Side-chain swaps in a minibinder against 6-carboxy-5,6,7,8-tetrahydropterin synthase

The target is 6-carboxy-5,6,7,8-tetrahydropterin synthase from Lentisphaerota.

Target sequence: MYRICKIMWIETGHFLSSSKNSSNCRMPHGHSRKVEIVLASKKLDENSMVCDFQIIKSAFGEFIDSFDHAMLINKNSKHYSYFKENFERVIPFDTDPTSEIISEYFFKHIESQLIREKVYTNKDGVTYAIGDYVFLERVRVWETSSCWAEYSGE

Starting binder sequence: GKKKKRKIVIIVEKKSDEEFLIYKDDGKKNELIAEAYEFGSAEWLAEEFAKMYKRQNYEPTIEYKEEN

The two are predicted to dock like this:
């Protein structure tokens, strides 16, 4: 099994509305998050690659970047309207946006895109294909420099 | 003129390499408004709060401090 990883960085805040006993949960918490996207395959292409690394950024970069400088918040939180009205970018989740939930959200979006779209055009007009034998193995989202959560679909 | 903008300071205090506290200081009260685990996210939150308070007719500035 061959694996490649593209790392992207986002600045996020989150607010966990279901925390019961901590005063720290009464305010937003900021995280500089490393996001790891891992594609895998049993075969290499004619260039001895899983796929070109440039394709990963071209295909998924805008989606990940849409979470950069964003406040992630449960849409049922009593604080949701406050952040929606006052912060420039607020992303609602159906539940508390823990690192586990964020990694699952990223995985499901990227996997669904890979199933539908295998051909990508870069900014120079060059078209690339991702082989049908390539799959999304995992998405890892770092909470801090020392801990992470990941989702692998199964 | 007659516009009295309330001056505030948003203070980013580094407690450790992985702990930043963000305060709003209006000259009388120092209120904790956010936490962050890295300088980058702390800086972004401080800037976002400054933009928010500016829209609310405050005159915010941002200061960076380290715990001695």
């Amino acid at each position: 099994m061959y694996r490649i990883c593209k790392i992207m960085w986002i600045e996020t805040g989150h607010f966990l509305s279901s925390s019961k006993n901590s005063s720290n949960c009464r305010m937003p918490h900021g995280h500089s998050r490393k996001v790891e996207i891992v594609l895998a395959s049993k075969k290499l292409d004619e260039n001895s690659m899983v796929c070109d690394f440039q394709i990963i950024k071209s295909a998924f970069g805008e989606f990940i970047d849409s979470f950069d400088h964003a406040m992630l918040i449960n849409k049922n939180s009593k604080h949701y309207s406050y952040f929606k009205e006052n912060f420039e970018r607020v992303i609602p989740f159906d539940t508390d946006p823990t690192s586990e939930i964020i990694s699952e959200y990223f995985f499901k979006h990227i996997e669904s895109q890979l199933i539908r779209e295998k051909v990508y055009t870069n900014k120079d007009g060059v078209t690339y294909a991702i082989g049908d034998y390539v799959f999304l193995e995992r998405v890892r989202v770092w909470e801090t420099s020392s801990c992470w959560a990941e989702y692998s679909g199964e | 003129g007659k516009k009295k903008k309330r001056k505030i300071v948003i203070i980013v205090e580094k407690k450790s390499d992985e702990e930043f506290l963000i305060y709003k200081d209006d000259g009388k009260k120092n209120e904790l408004i956010a936490e962050a685990y890295e300088f980058g996210s702390a800086e972004w939150l401080a800037e976002e709060f400054a933009k928010m308070y500016k829209r609310q007719n405050y005159e915010p500035t941002i200061e960076y401090k380290e715990e001695n």

All structures here are models, and the effects on binding estimated from them have not been tested by experiment.

Trial 1 makes E35I+Q56L in the starting design, our first reference, and the predicted stability of the complex is about the same. On the binder's third strand, Ile35 keeps the backbone hydrogen bonds to target Pro28 and Gly30. It gives up the glutamate's bond to target His29, but binder Tyr37 picks up that partner. On the helix, Leu56 loses the glutamine's hydrogen bond to target Asn86. Neither swap is kept.

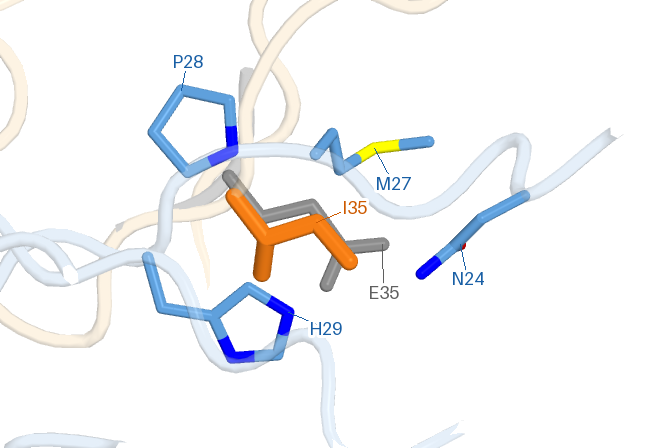
The E35I swap, with the old side chain gray, the new one orange, and target Asn24, Met27, Pro28 and His29 blue. Each close-up shows one of several predicted models, with close polar atoms joined by dashes; the text goes by what most predictions agree on, which may be fewer bonds.

Trial 2, L45S+M52F, is predicted to destabilize the complex severely. In the reference helix, Met52 rests against target Tyr82 and Asn86, while Leu45 lies just within reach of target Met71 and Phe87. The variant cannot be placed reliably, so there are no new contacts to read. Serine may remove hydrophobic support, or the rigid phenylalanine may not fit where methionine does.

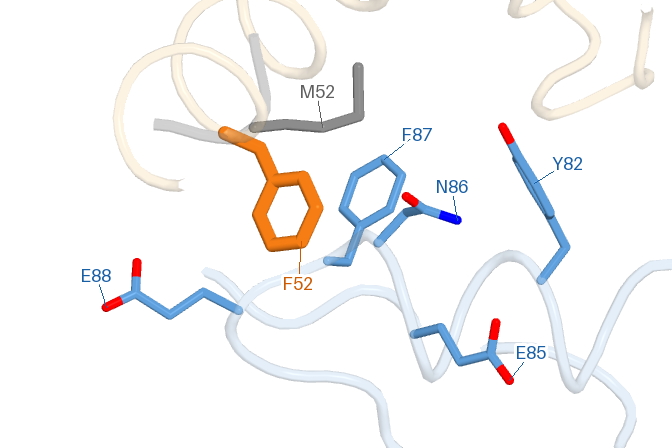
Binder swap M52F beside target Tyr82, Asn86 and Phe87.

In trial 3, E35I+G40K is predicted to stabilize the complex. Binder Ile35 lies against target Asn24, Met27 and His29 with its backbone pairing intact, and binder Tyr37 again bonds to His29. Early in the helix, Lys40 lays a side chain against target Glu11, which glycine hardly reached. A positive charge near that acid plausibly helps, although no salt bridge is modelled and neither swap is tested alone. This design becomes the reference.

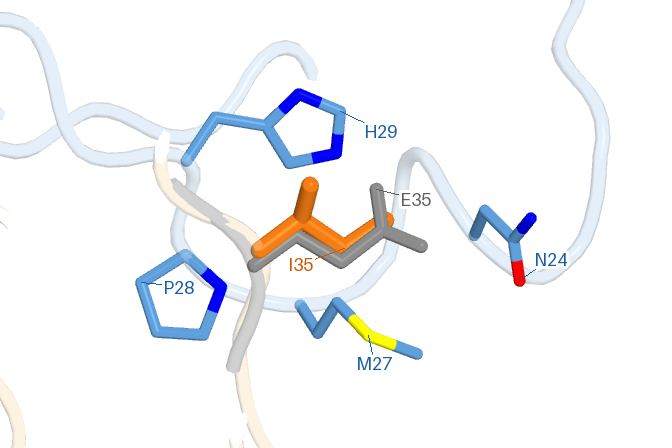
Binder swap E35I among target Asn24, Met27, Pro28 and His29.

Trial 4 introduces A34K+R55K, and the prediction is a strongly destabilized complex. Both original residues are marginal contacts in the reference, Ala34 near target Met27 and Pro28 and Arg55 near target Asn86. With no dependable model of the bound variant, the contacts don't explain the loss. A long, charged lysine may simply be hard to accommodate beside the target's nonpolar methionine and proline.

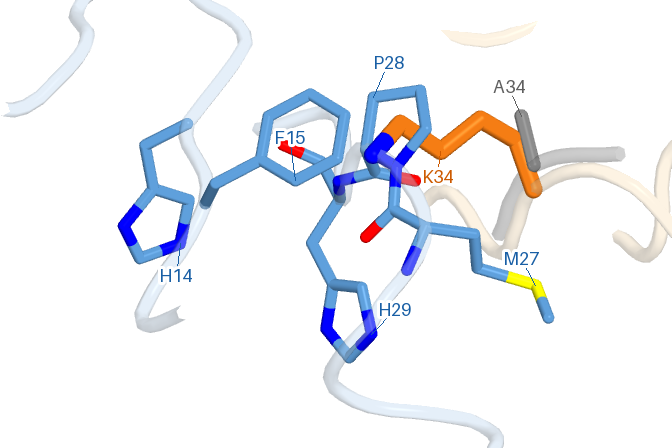
Binder swap A34K, laid onto the earlier design's pose, near target Phe15, Met27 and Pro28.

E18H+A36L, in trial 5, is also predicted to destabilize the complex greatly. In the reference, loop residue Glu18 hydrogen-bonds to target Ser145, and strand residue Ala36 sits against target Gly30, right where the backbones pair. The variant's binding mode is uncertain. I suspect leucine is too bulky for such a close approach, though the histidine could contribute.

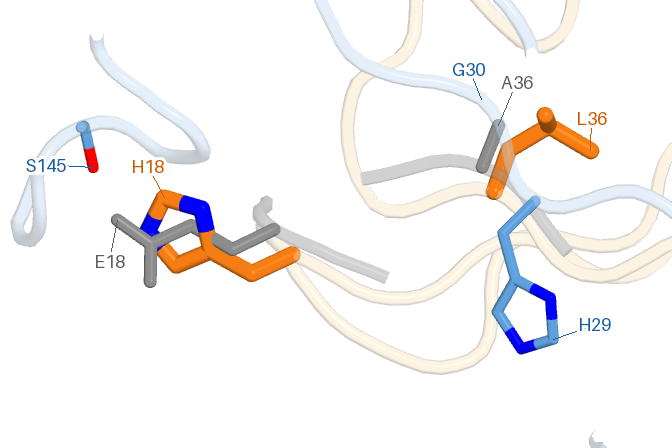
Binder swaps A36L and E18H with target His29, Gly30 and Ser145.

Trial 6 tries I35V+E38N, which is predicted to destabilize the complex. Binder Val35 still meets target Met27 but no longer reaches Asn24 or His29. In the loop after the strand, Asn38 keeps the hydrogen bond to the backbone of target Ser32 but loses the glutamate's contact with His31. Both side chains are shorter, and the reduced coverage of the target is a likely cost.

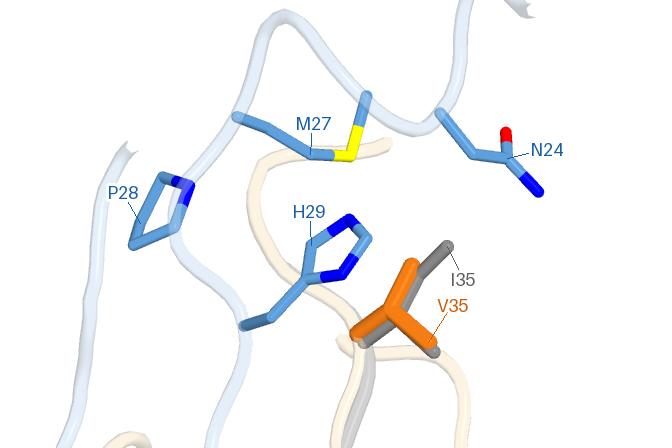
Binder swap I35V alongside target Asn24, Met27, Pro28 and His29.

For trial 7, L32F+W44L, a large destabilization is predicted. In the reference, strand residue Leu32 touches target Met27, while Trp44 extends from the helix across target Glu11 to Gly13 and His69 to Met71. No trustworthy arrangement emerges for the variant. Leucine probably cannot cover the surface that the broad indole does, but the effect of binder Phe32 is not separated out.

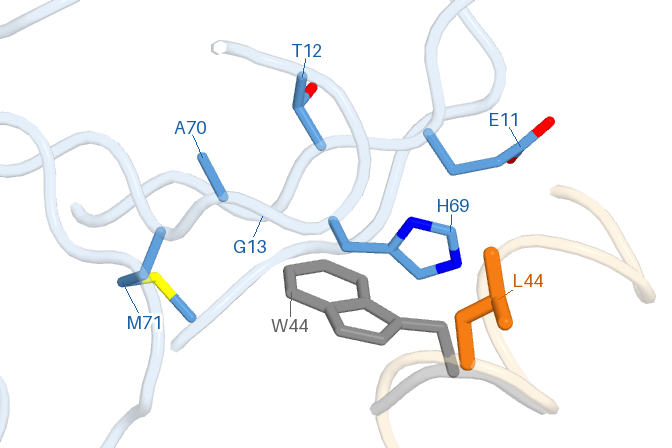
Binder swap W44L facing target Glu11 to Gly13 and His69 to Met71.

Trial 8, E18Q+Q56Y, leaves predicted stability essentially unchanged. Binder Gln18 loses the hydrogen bond to target Ser145, while binder Tyr56 settles against target Asn86 and bonds to it. A loss at one edge may offset a gain at the other, or neither may matter much. The reference is still the trial 3 design.

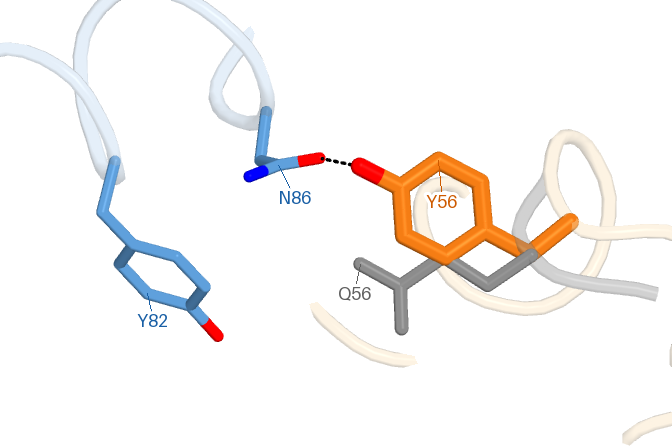
Binder swap Q56Y next to target Tyr82 and Asn86.

The pair in trial 9, I33T+E48F, is predicted to destabilize the complex. Binder position 33 only grazes target Met27 and Pro28 with either side chain. On the helix, Phe48 keeps contact with target Phe87 and adds Met71, but it cannot make the glutamate's hydrogen bond to the backbone of target Glu88. The added nonpolar contact may not repay that bond, and threonine could also weaken the binder's own packing.

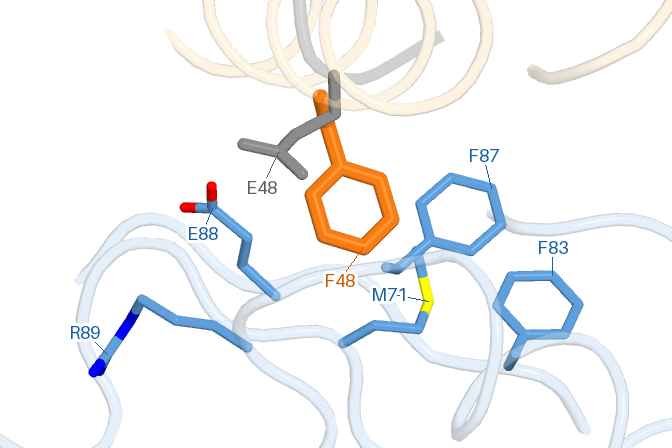
Binder swap E48F near target Met71, Phe87 and Glu88.

Trial 10 makes Y37W+L45I, and the complex is predicted to be less stable. Binder Trp37 reproduces the tyrosine's contacts with target His29, Gly30 and His31, so the larger ring gains nothing evident. Binder Ile45 loses the leucine's contact with target Phe87. That loss, or the poorer fit of a beta-branched residue in a helix, could account for the result.

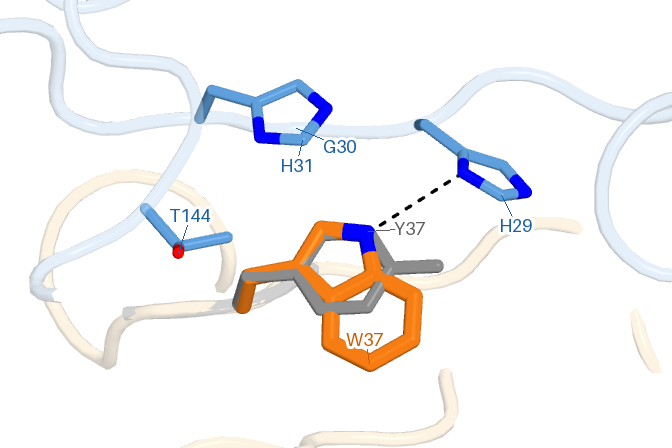
Binder swap Y37W with target His29, Gly30, His31 and Thr144.

In trial 11, E38I+K40R is predicted to destabilize the complex sharply. Binder Arg40 gains a salt bridge to target Glu11, but Ile38 loses both the contact with target His31 and the bond to the Ser32 backbone. Nearby, binder Ala36 and Ser41 lose interactions with target Gly30, and Ser41 now bonds to Glu11 through its side chain instead of its backbone. The salt bridge apparently cannot compensate for a disturbed junction between strand and helix.

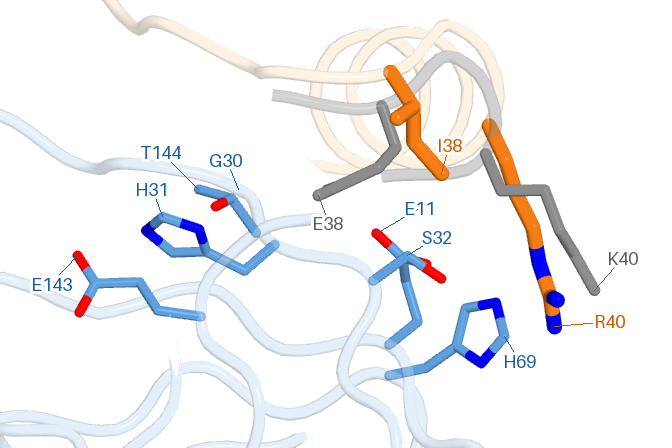
Binder swaps E38I and K40R around target Glu11, His31 and Ser32.

With I35M+W44F in trial 12, predicted stability holds roughly level, and the reference stands. Binder Met35 preserves the backbone pairing and touches target His29, though not Asn24 or Met27. Binder Phe44 covers less than tryptophan but retains target Thr12, His69 and Ala70. Set beside the leucine of trial 7, this suggests that an aromatic face matters more here than the full size of the indole.

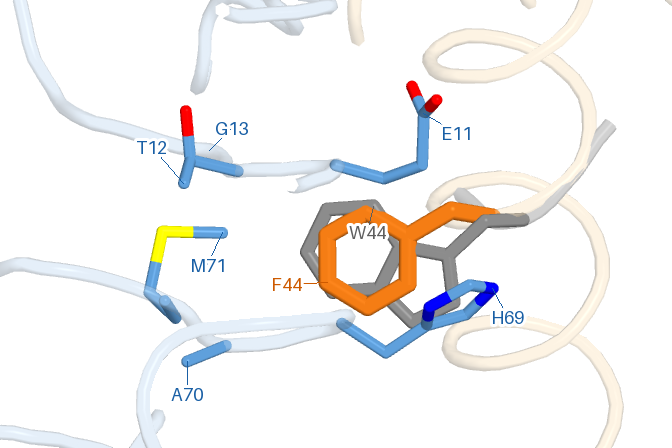
Binder swap W44F opposite target Thr12, His69, Ala70 and Met71.

Trial 13 combines L32F+Y37N and is predicted to destabilize the complex. Binder Phe32 still meets target Met27, but binder Ile35 no longer does. Asn37 keeps the backbone bond to target Gly30 and finds a hydrogen bond to His31, yet lacks the ring that lay against target His29 and His31. Losing that aromatic surface is a plausible cause, with the caveat that both trials containing Phe32 fare poorly.

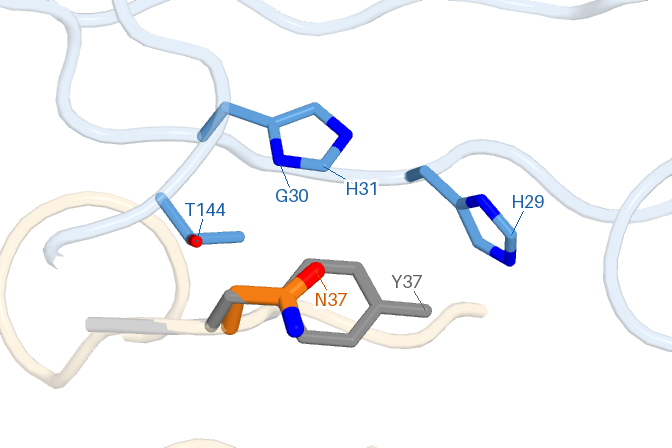
Binder swap Y37N beside target His29, Gly30, His31 and Thr144.

Trial 14 brings W44Y+Q56H, which is predicted to stabilize the complex. Binder Tyr44 touches target Thr12, His69 and Ala70, as phenylalanine did, and adds hydrogen bonds to the backbone of Ala70 and Met71. A ring tipped with a hydroxyl seems well suited to a surface with exposed peptide groups. Binder His56 also bonds to target Asn86, so the gain may be shared. Both swaps pass into the new reference.

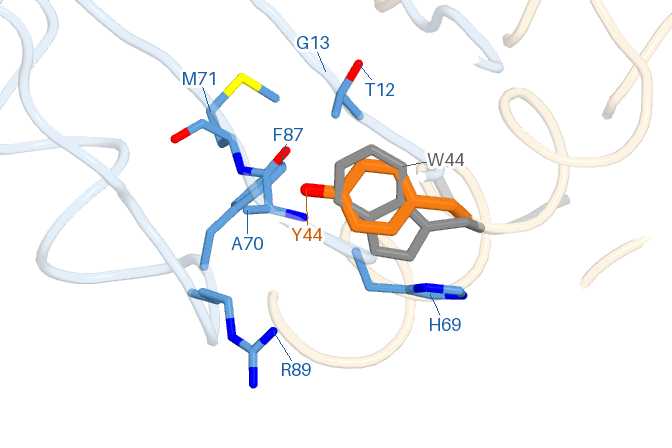
Binder swap W44Y with target Thr12, His69, Ala70 and Met71.

K51R+R55K, in trial 15, has no appreciable predicted effect on stability. Binder Arg51 maintains the lysine's salt bridge to target Glu88, so either cation seems to serve. Binder Lys55 loses the arginine's bond to the backbone of target Asn86. Its apparent tolerance here points toward A34K as the main trouble in trial 4. Neither swap is carried forward.

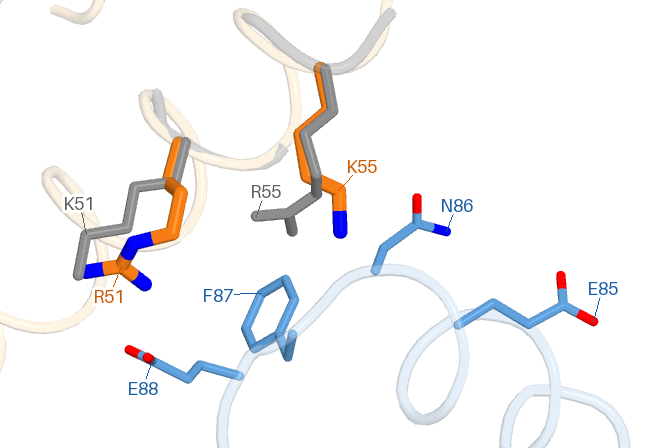
Binder swaps R55K and K51R along target Glu85, Asn86, Phe87 and Glu88.

In trial 16, E38Q+S41A is predicted to stabilize the complex. Binder Gln38 has the glutamate's reach and keeps its contact with target His31 and the Ser32 backbone, while its amide, able to donate a hydrogen bond, adds one to the backbone of target Glu143. Binder Ala41 gives up the serine's bond to target Gly30 but stays close, and its backbone now bonds to target Ser32 as well as Glu11. Either swap could be responsible, and both enter the reference.

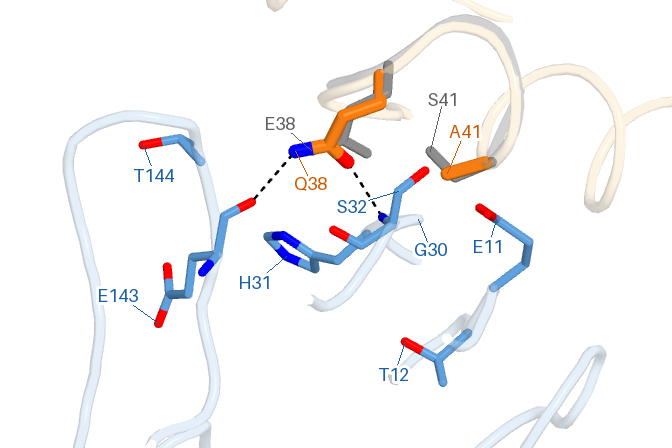
Binder swaps E38Q and S41A among target Glu11, Gly30, His31, Ser32 and Glu143.

Trial 17, E48Q+E67A, is predicted to leave the complex about as stable as before. Binder Gln48 keeps its contact with target Phe87 and the Glu88 backbone, and replaces a close approach of like charges with a hydrogen bond to Glu88. That looks favorable, and the contacts don't explain why no gain follows. Binder position 67 makes no lasting contact with the target in either form. The reference is retained.

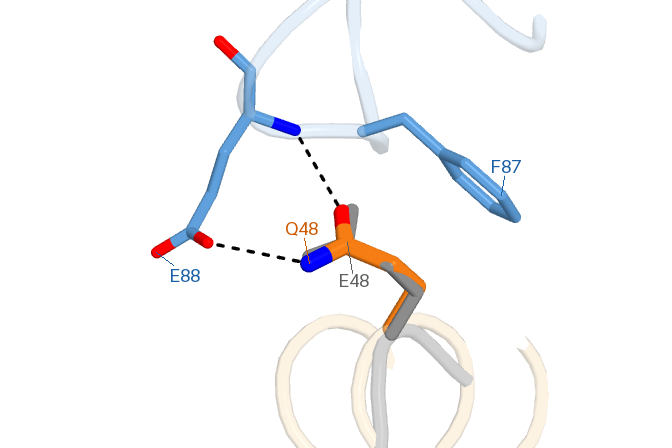
Binder swap E48Q next to target Phe87 and Glu88.

The best design is that of trial 16, carrying E35I+E38Q+G40K+S41A+W44Y+Q56H. Its interface is modelled with confidence, and its complex is predicted to be far more stable than the starting one.

Final binder sequence: GKKKKRKIVIIVEKKSDEEFLIYKDDGKKNELIAIAYQFKAAEYLAEEFAKMYKRHNYEPTIEYKEEN

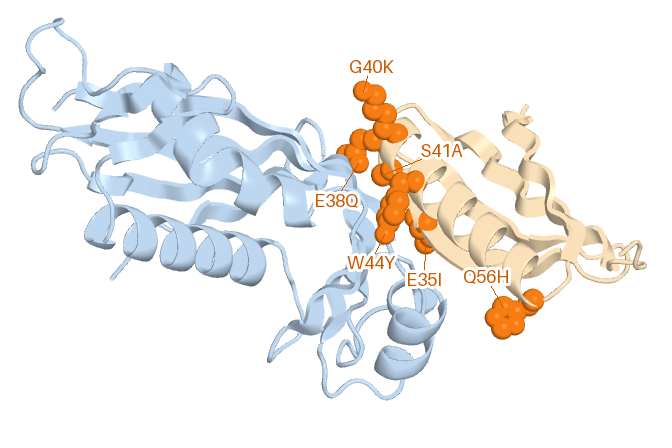
The whole final complex, with the target pale blue, the binder pale orange, and side chains that differ from the start as orange spheres.

Against this target, the predictions favor a binder whose backbone at positions 35 and 37 pairs with target Pro28 and Gly30. Isoleucine serves at 35, though other side chains are tolerated, and tyrosine at 37 covers target His29 and His31. Binder position 38 does best with a polar side chain long enough to reach His31, glutamine in the best design, accompanied by small residues at 34, 36 and 41 and a lysine at 40 facing target Glu11.

Along the binder's helix, the favored pattern is an aromatic ring at 44, with tyrosine able to bond to the target backbone, then leucine at 45, a hydrogen-bonding residue at 48 and a cation at 51 for target Glu88. Binder Phe49 and Met52 supply nonpolar contact around target Phe87 and Tyr82, while positions 55 and 56 appear more forgiving. Because the swaps came in pairs, the cautions are inferences: avoid bulk at 32, 34 and 36, loss of the rings at 37 and 44, a short or nonpolar residue at 38, serine or isoleucine at 45, and trading the hydrogen bond at 48 for hydrophobic contact.